# Designing a minibinder against a Maricaulis outer membrane protein

A phenylalanine juts from a strand of the target, an outer membrane protein beta-barrel domain-containing protein from Maricaulis, amid a patch of alanines and other nonpolar residues. A 66-residue minibinder covers this site. The complexes described here are computer models, and every binding outcome is predicted from them rather than measured.

Target sequence: MQPIKLNKVIQMFRTVLVSSLSVLALAAGASAQEGQIRLGAGYEAADFDGVDFDTVVVRGSYDFTRYLGVEGQLNIGLGDESLTVGGLTGDVSLDYVAGVFGVVRPWSNEDGSVFLRAGYTTTEAEASAAGLNFSASDEAWAYGVGGEYFFDARNGIRADYTRYDYDDGGDADFFGVSYVRRIGG

Starting binder: QKYKVKVEAKDDGVPPELFELVKEEVDEFVEEVDEDKDGPGFMEFIINVVIIIIIVAKKYLLKNNQ

Backbone model:
């Protein structure tokens, strides 16, 4: 049997992709348009009630219409947060966040867009102290807003803010800046 | 079954008695969290586990200094 993490990620991707395509197929039925693909990469700062983490992010997306699309996202955490109690130090870090979002662009043209998104995500974090390692994961609904500006036909920048609402409690705020590239037409 | 959790020895030098004490206390805390509808959020939970590990390790070291 494959490692649980890899197999679970693959199964989650398949399930979310199929479900997202079904919903977006209904939305796209009103418009026969060529889709736009975007790839993105950048930085997101994550804030969990004052505990801050740096991450790198990659995205891929597909627009069914000018107004409606879907995107996948993966964040990889950078560095640790430390705490010290009684001369002993513990460290906490984000491993990853992975998710799929539906995207709505109420204002969109060749120069850029303003968008809203909502999605479902999974997060894994790790911590260590006294030579021991601990990890935990949970899922979250996520809701965000952002904008894109394209300085030529293919290349642009994106800024966004996303709120994560974890299924078993707690929330986080992610602030991102990334490079975006239109692929194809 | 909130927060899927795993505890491991990171270093070979961790005394087996300490690991067992930590695992026992962490497992007990996880059970409390699972039963509490107003329990800690995700990051708060992780920080609380770190604090538990530190406290247990400190008590172990004090015992073994005497």
């Amino acid at each position: 049997m494959q490692p649980i993490k890899l197999n679970k990620v693959i199964q989650m991707f398949r399930t979310v992709l199929v479900s997202s395509l079904s919903v977006l197929a209904l939305a796209a039925g009103a418009s026969a348009q060529e889709g736009q693909i975007r790839l993105g990469a950048g930085y997101e700062a994550a804030d969990f009630d004052g505990v801050d983490f740096d991450t790198v992010v990659v995205r891929g997306s597909y627009d069914f219409t000018r107004y409606l699309g879907v995107e996948g996202q993966l964040n990889i955490g950078l560095g640790d947060e430390s705490l010290t109690v009684g001369g002993l130090t513990g460290d906490v870090s984000l491993d990853y966040v992975a998710g799929v979002f539906g995207v709505v662009r109420p204002w969109s043209n060749e120069d850029g867009s303003v968008f809203l998104r909502a999605g479902y995500t999974t997060t894994e974090a790790e911590a260590s102290a006294a030579g021991l390692n601990f990890s935990a994961s949970d899922e979250a609904w996520a809701y965000g807003v952002g904008g894109e500006y394209f300085f030529d036909a293919r290349n642009g920048i994106r800024a966004d803010y996303t709120r994560y609402d974890y299924d078993d409690g707690g929330d986080a705020d992610f602030f991102g800046v990334s490079y975006v590239r239109r692929i194809g037409g | 079954q909130k927060y899927k959790v795993k505890v491991e020895a990171k270093d070979d030098g961790v005394p087996p008695e300490l690991f067992e004490l930590v695992k026992e206390e962490v497992d007990e805390f996880v059970e409390e969290v699972d039963e509490d509808k107003d329990g800690p959020g995700f990051m708060e939970f992780i920080i609380n586990v770190v604090i538990i590990i530190i406290i247990v390790a400190k008590k172990y070291l004090l015992k073994n200094n005497q």

That phenylalanine is the target's F134. The binder's first strand and the loop after it form backbone hydrogen bonds with target G131, N133, S135 and S137. Its first helix meets target L132, and its second lies across the face of the sheet. Each mutant carries one or two swaps in the binder and is compared with the baseline, the best design so far.

1. What happens with K6S/F42L, in the first strand and second helix? The mutant is predicted to bind worse and is dropped. S6 keeps the backbone bond to target S135 and adds another hydrogen bond to it. L42 still meets target T123, A125 and A136 through D138, but loses the phenylalanine's contact with Y166 and backbone bond to G169. Leucine's shorter reach may be the cost, though neither swap is tested alone.

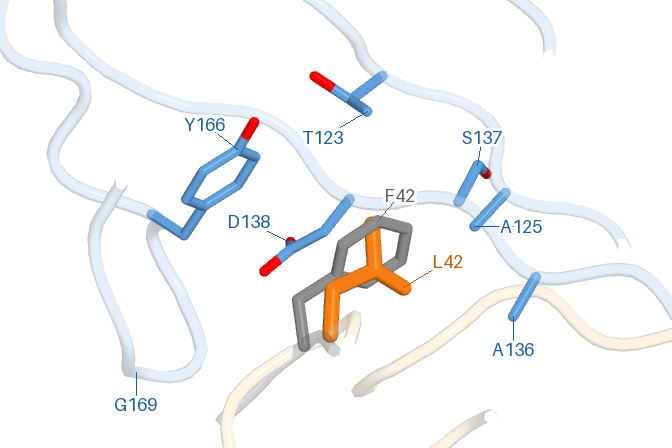
F42L, with the old side chain gray, the new one orange and target residues, including T123, Y166 and G169, blue. Here and below, any dashes link polar atoms that lie close in one sampled model; the text follows the consensus of the predictions, so the two can differ.

2. How does V49P fare in the second helix? It is expected to reduce affinity sharply, so valine stays. Both residues touch target F134, but the binder's I46 loses target V92. Proline lacks the amide hydrogen that a helix needs for its backbone bonds, so it probably distorts this one.

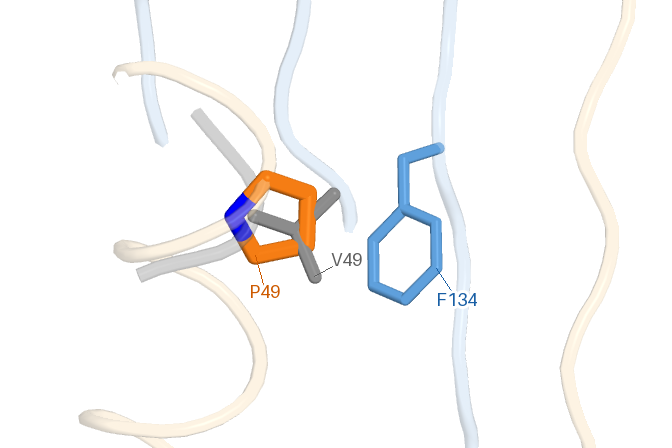
V49P beside target F134.

3. What does M43V do, earlier in that helix? It underperforms badly in silico and is discarded. Methionine lies against target F48 and F53, whereas valine keeps F48 and trades F53 for V51. A long, flexible side chain seems to suit these rings better than a short, branched one, which is also less at home in a helix.

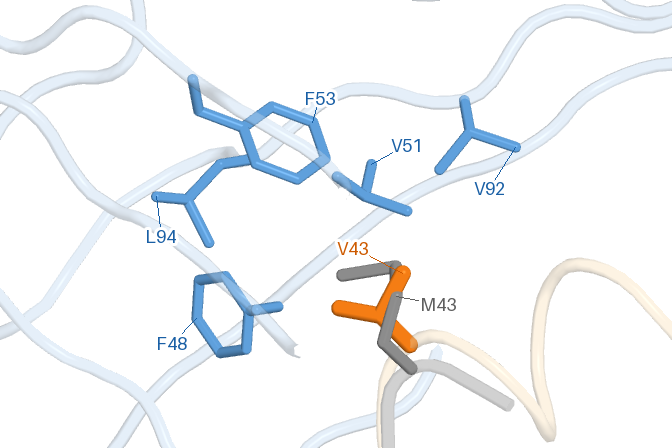
M43V with target F48, V51 and F53.

4. Does reversing a loop charge with K10E matter? Predicted binding is about the same, and the baseline stands. Glutamate retains lysine's backbone bond to target G131 and its contacts with G131 and L132, while adding N133. A bond made by the backbone plausibly cares little about side-chain charge.

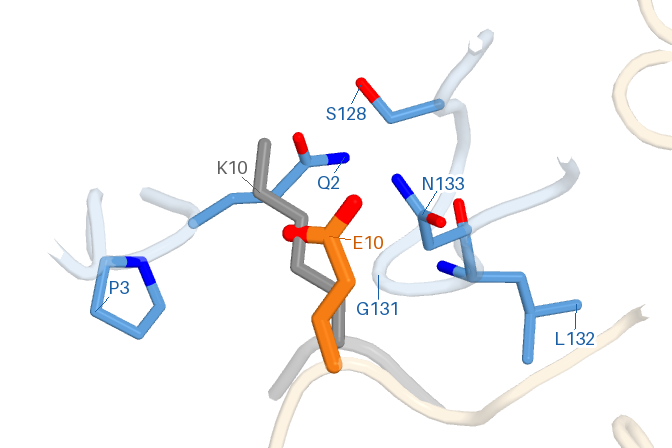
K10E near target G131, L132 and N133.

5. What comes of Y3F, which removes a hydroxyl just before the first strand? The swap is predicted to stabilize the complex and joins the baseline. Tyrosine hydrogen-bonds to the backbone of target D168. Phenylalanine still rests against target D138 and D168, and now uses its own backbone to bond with D168 and the backbone of S137. Losing the hydroxyl may let the residue settle where it extends the strand pairing.

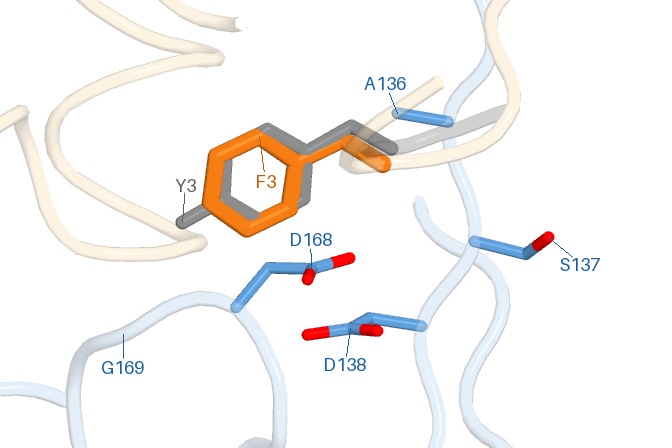
Y3F with target S137, D138 and D168.

6. With F3 in place, how does V49P behave? It is inferior by the score and is set aside. Position 49 still touches target F134, and binder I46 again loses target V92. New contacts elsewhere, such as binder V26 with target F134, apparently cannot make up for a proline within the helix.

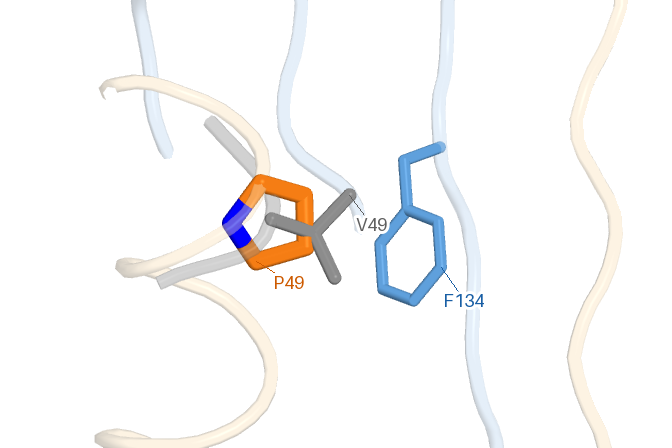
V49P and target F134.

7. What is the effect of A57S, late in the second helix? Expected affinity hardly moves, so alanine remains. It only grazes target A130, and serine only grazes A130 and L88. The position seems too peripheral for a hydroxyl to matter.

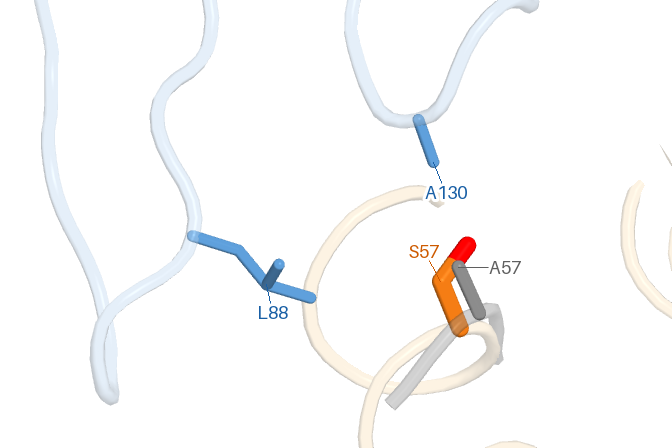
A57S near target L88 and A130.

8. How does D11T/V49W compare? It is predicted to bind far worse and is not kept. In the baseline, loop residue D11 forms a backbone bond with target G131, and V49 touches target F134. The mutant cannot be placed reliably on the target, so its contacts are unknown. Tryptophan may crowd F134, but the loop swap could also contribute.

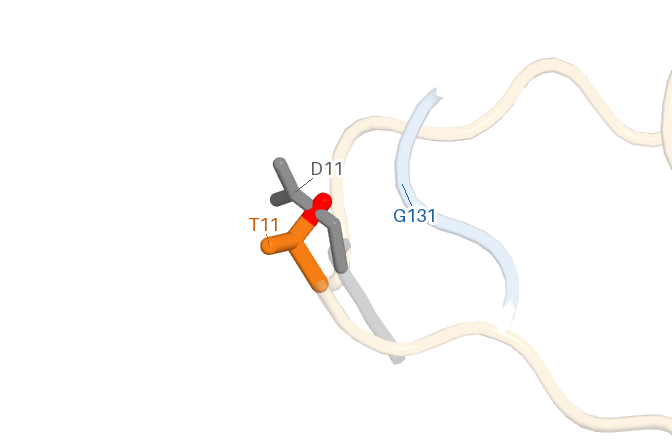
D11T beside target G131, with the mutant laid onto the earlier design's pose.

9. What about the shorter, uncharged side chain of K10T? It performs on a par with the baseline in silico, and lysine stays. Threonine keeps the backbone bond to target G131, adds another hydrogen bond to that residue's backbone, and touches N133 instead of L132. As with glutamate, the local rearrangement seems to count for little.

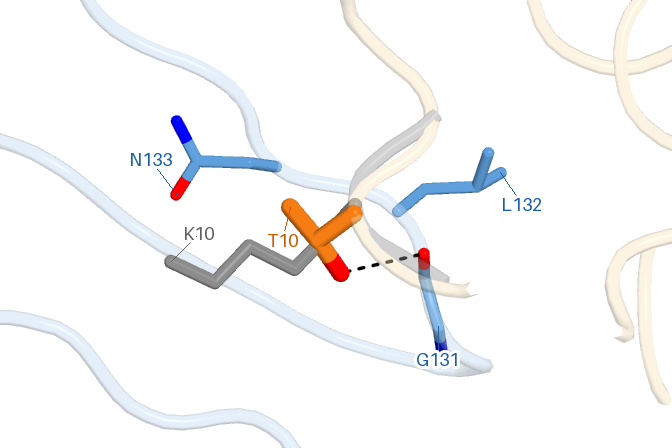
K10T with target G131, L132 and N133, the old binder laid onto the new pose.

10. Where does K6Y/V50S lead? The pair is predicted to destabilize the complex and is rejected. Y6 preserves the backbone bond to target S135. In the second helix, valine's contact with target L83 disappears, and serine merely brushes A127. A small polar group on this greasy surface is the likelier culprit, although the swaps are not separated.

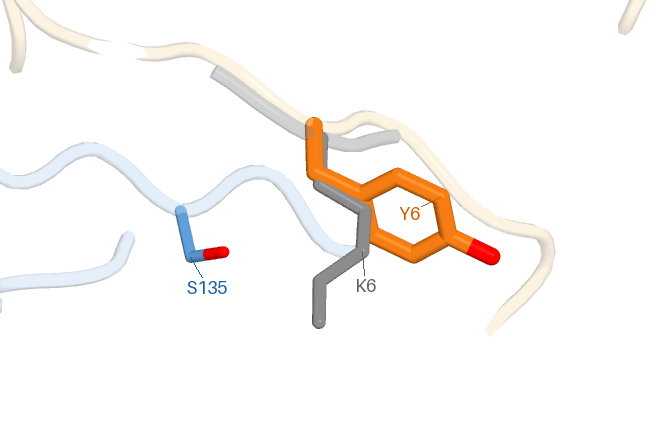
K6Y beside target S135.

11. Does K4H/V49I shift the balance? The mutant is about level by the score, leaving the baseline in place. Histidine gives up lysine's backbone bond to target S137 and salt bridge with E139. I49 keeps valine's contact with target F134, which binder V50 and I53 now reach as F45 lets go. The swaps may offset each other, or each may matter little.

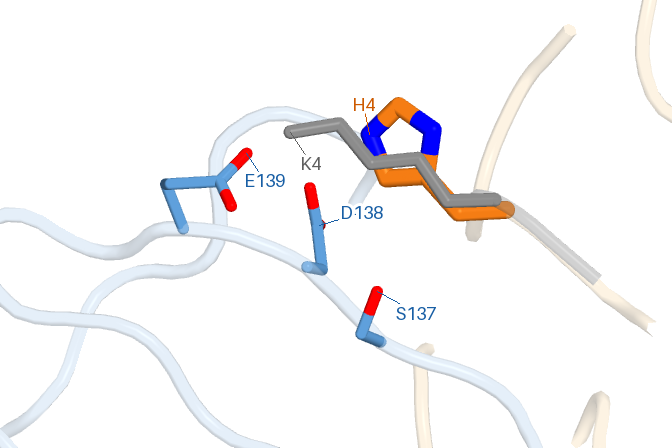
K4H with target S137, D138 and E139.

12. What follows from V7F/E24Q, in the first strand and first helix? The pair is expected to enhance affinity, and both swaps are carried forward. Valine touches target F134, while the larger phenylalanine spans L132 and F134. Binder V26 and V30 also close in on F134, though some contacts go, including binder F3's bond to target D168. Position 24 has no consistent target contact before or after, so fuller packing around F7 is the likelier explanation, but Q24 may contribute.

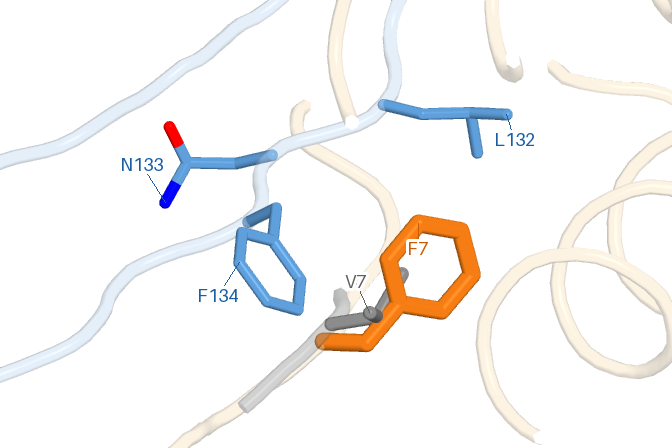
V7F with target L132, N133 and F134, the old binder laid onto the new pose.

13. How does the second helix respond to F45W/I46L? The mutant is far inferior by the score and is abandoned. Tryptophan keeps target F134 but loses A136, and leucine leaves target V92 while picking up E126 and S135. Binder V5 and V30 lose target F134, and binder K4 loses its salt bridge. The new shapes may disturb a close fit around F134, with neither singled out.

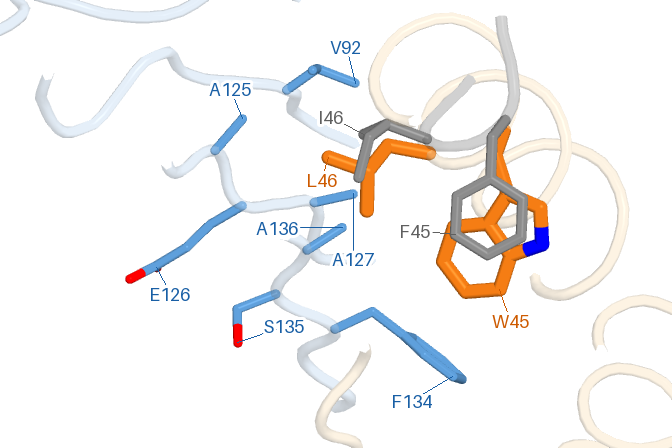
F45W/I46L among target V92, A125, A127, F134 and A136.

14. What does A9G/F42H bring? It is predicted to destabilize the complex severely, so the baseline holds. A9, in the first strand, only skims target G131 and L132, whereas F42 is nestled among target T123, A136, Y166 and their neighbours. No dependable bound arrangement emerges for the mutant. Histidine may be too polar for that niche, glycine may loosen the strand, or both.

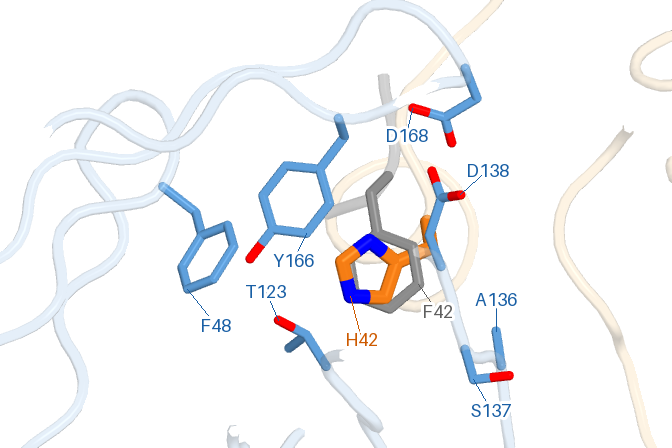
F42H with target T123, A136, D138 and Y166.

15. What does an extra carbon do in V50L? This mutant outperforms the baseline in silico and replaces it. Valine at this stage touches target G90, V92 and A127, and leucine holds those while reaching L83 and D91. Glycine and alanine leave room above a sheet, which the longer nonpolar side chain probably fills more completely.

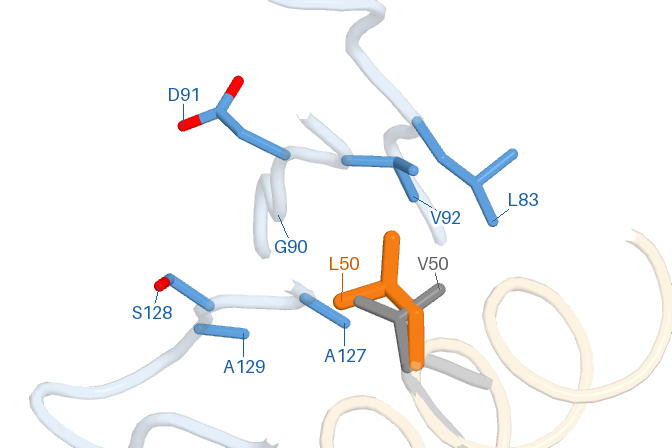
V50L among target L83, G90, D91, V92 and A127.

16. How does K58L play out toward the end of that helix? Predicted affinity is essentially unchanged, and lysine is retained. Lysine touches target G86 and hydrogen-bonds to its backbone, while leucine forfeits the bond and lies against V85, G86 and L88. The added nonpolar contact may roughly repay the lost bond.

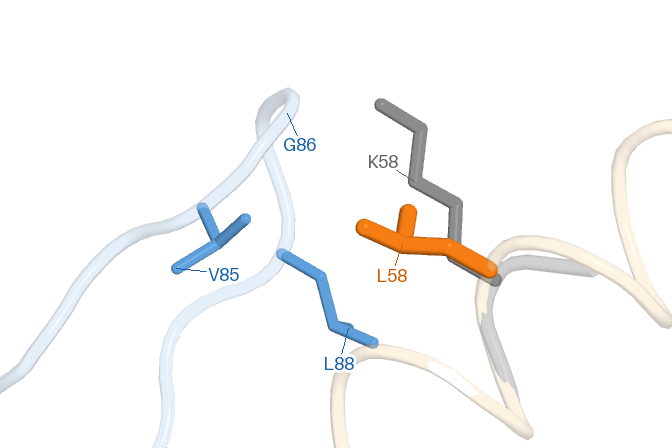
K58L with target V85, G86 and L88.

17. What if side chains are trimmed with K10A/I46V? The mutant is predicted to bind about equally well and is not adopted. A10 loses target N133 but keeps the backbone bond to G131. V46 retains target A125 and loses A136, while binder I47 gains target V92. Valine branches close to the backbone as isoleucine does, which may preserve the fit.

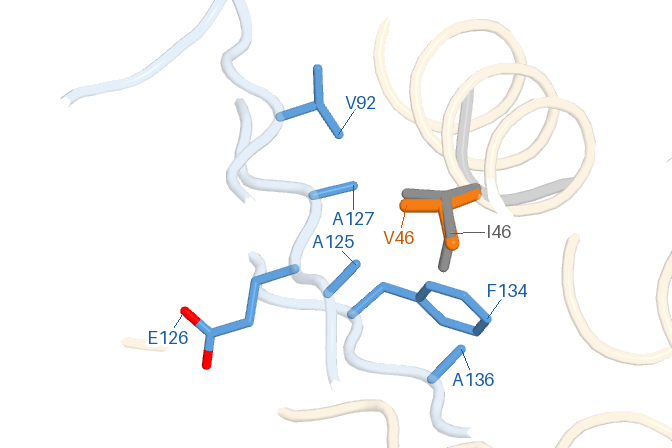
I46V near target V92, A125 and A136.

18. What happens when L50K puts a charge in the second helix? The swap is expected to reduce affinity greatly, so leucine stays. Lysine touches the same target residues, L83, G90, D91, V92 and A127, so those contacts do not explain the drop. The likely cost is burying a charge on a mostly nonpolar patch, with no salt bridge to D91 in the model.

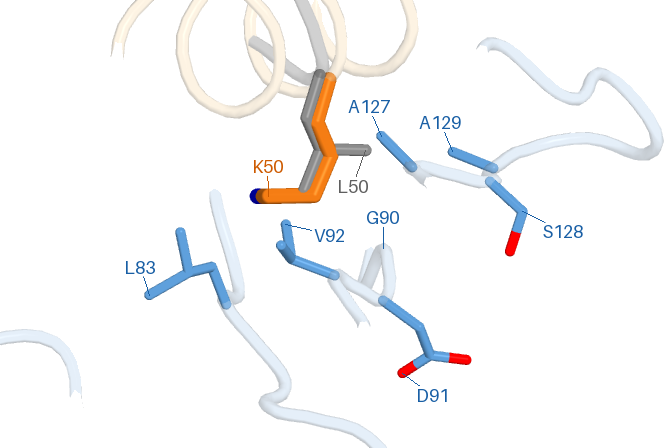
L50K among target L83, G90, D91, V92 and A127.

The best design overall is mutant 15, which carries Y3F/V7F/E24Q/V50L. It is predicted to bind far better than the starting binder, and its interface is modelled with confidence.

Final binder: QKFKVKFEAKDDGVPPELFELVKQEVDEFVEEVDEDKDGPGFMEFIINVLIIIIIVAKKYLLKNNQ

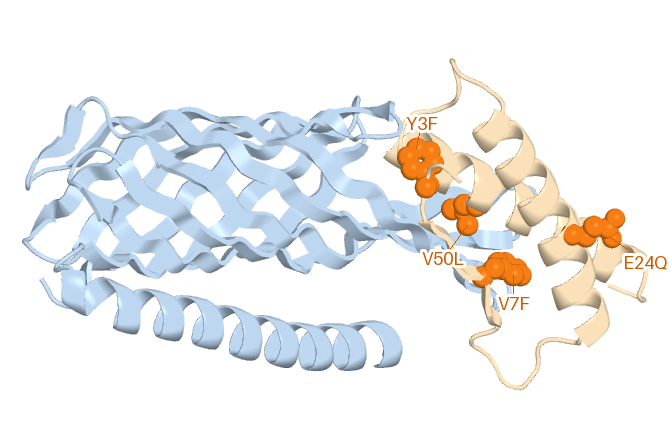
The final complex, with the target pale blue, the binder pale orange and side chains that differ from the start as orange spheres.

The predictions favor a binder that pairs its backbone with target G131 through S137 and surrounds target L132 and F134 with nonpolar side chains. Binder positions 4, 6, 8, 10 and 11 supply the pairing, and position 10 accepts varied side chains. Phenylalanine is preferred to tyrosine at binder position 3. The binder's F7, introduced together with Q24, joins V5, V26, V30, F45 and V49 around the target's F134.

On the binder's second helix, the predictions favor methionine over valine at 43, against target F48 and F53, and leucine at 50, over target L83, G90 and V92. They also point to phenylalanine at 42, beside target Y166, and isoleucine or valine at 46 and 49, though those comparisons rest on paired swaps. Positions 57 and 58 tolerate the changes tried. The clearest things to avoid are proline at 49, valine at 43 and lysine at 50. With less certainty, the predictions also disfavor a smaller or more polar residue at 42, tryptophan at 45 or 49, leucine at 46 and serine at 50.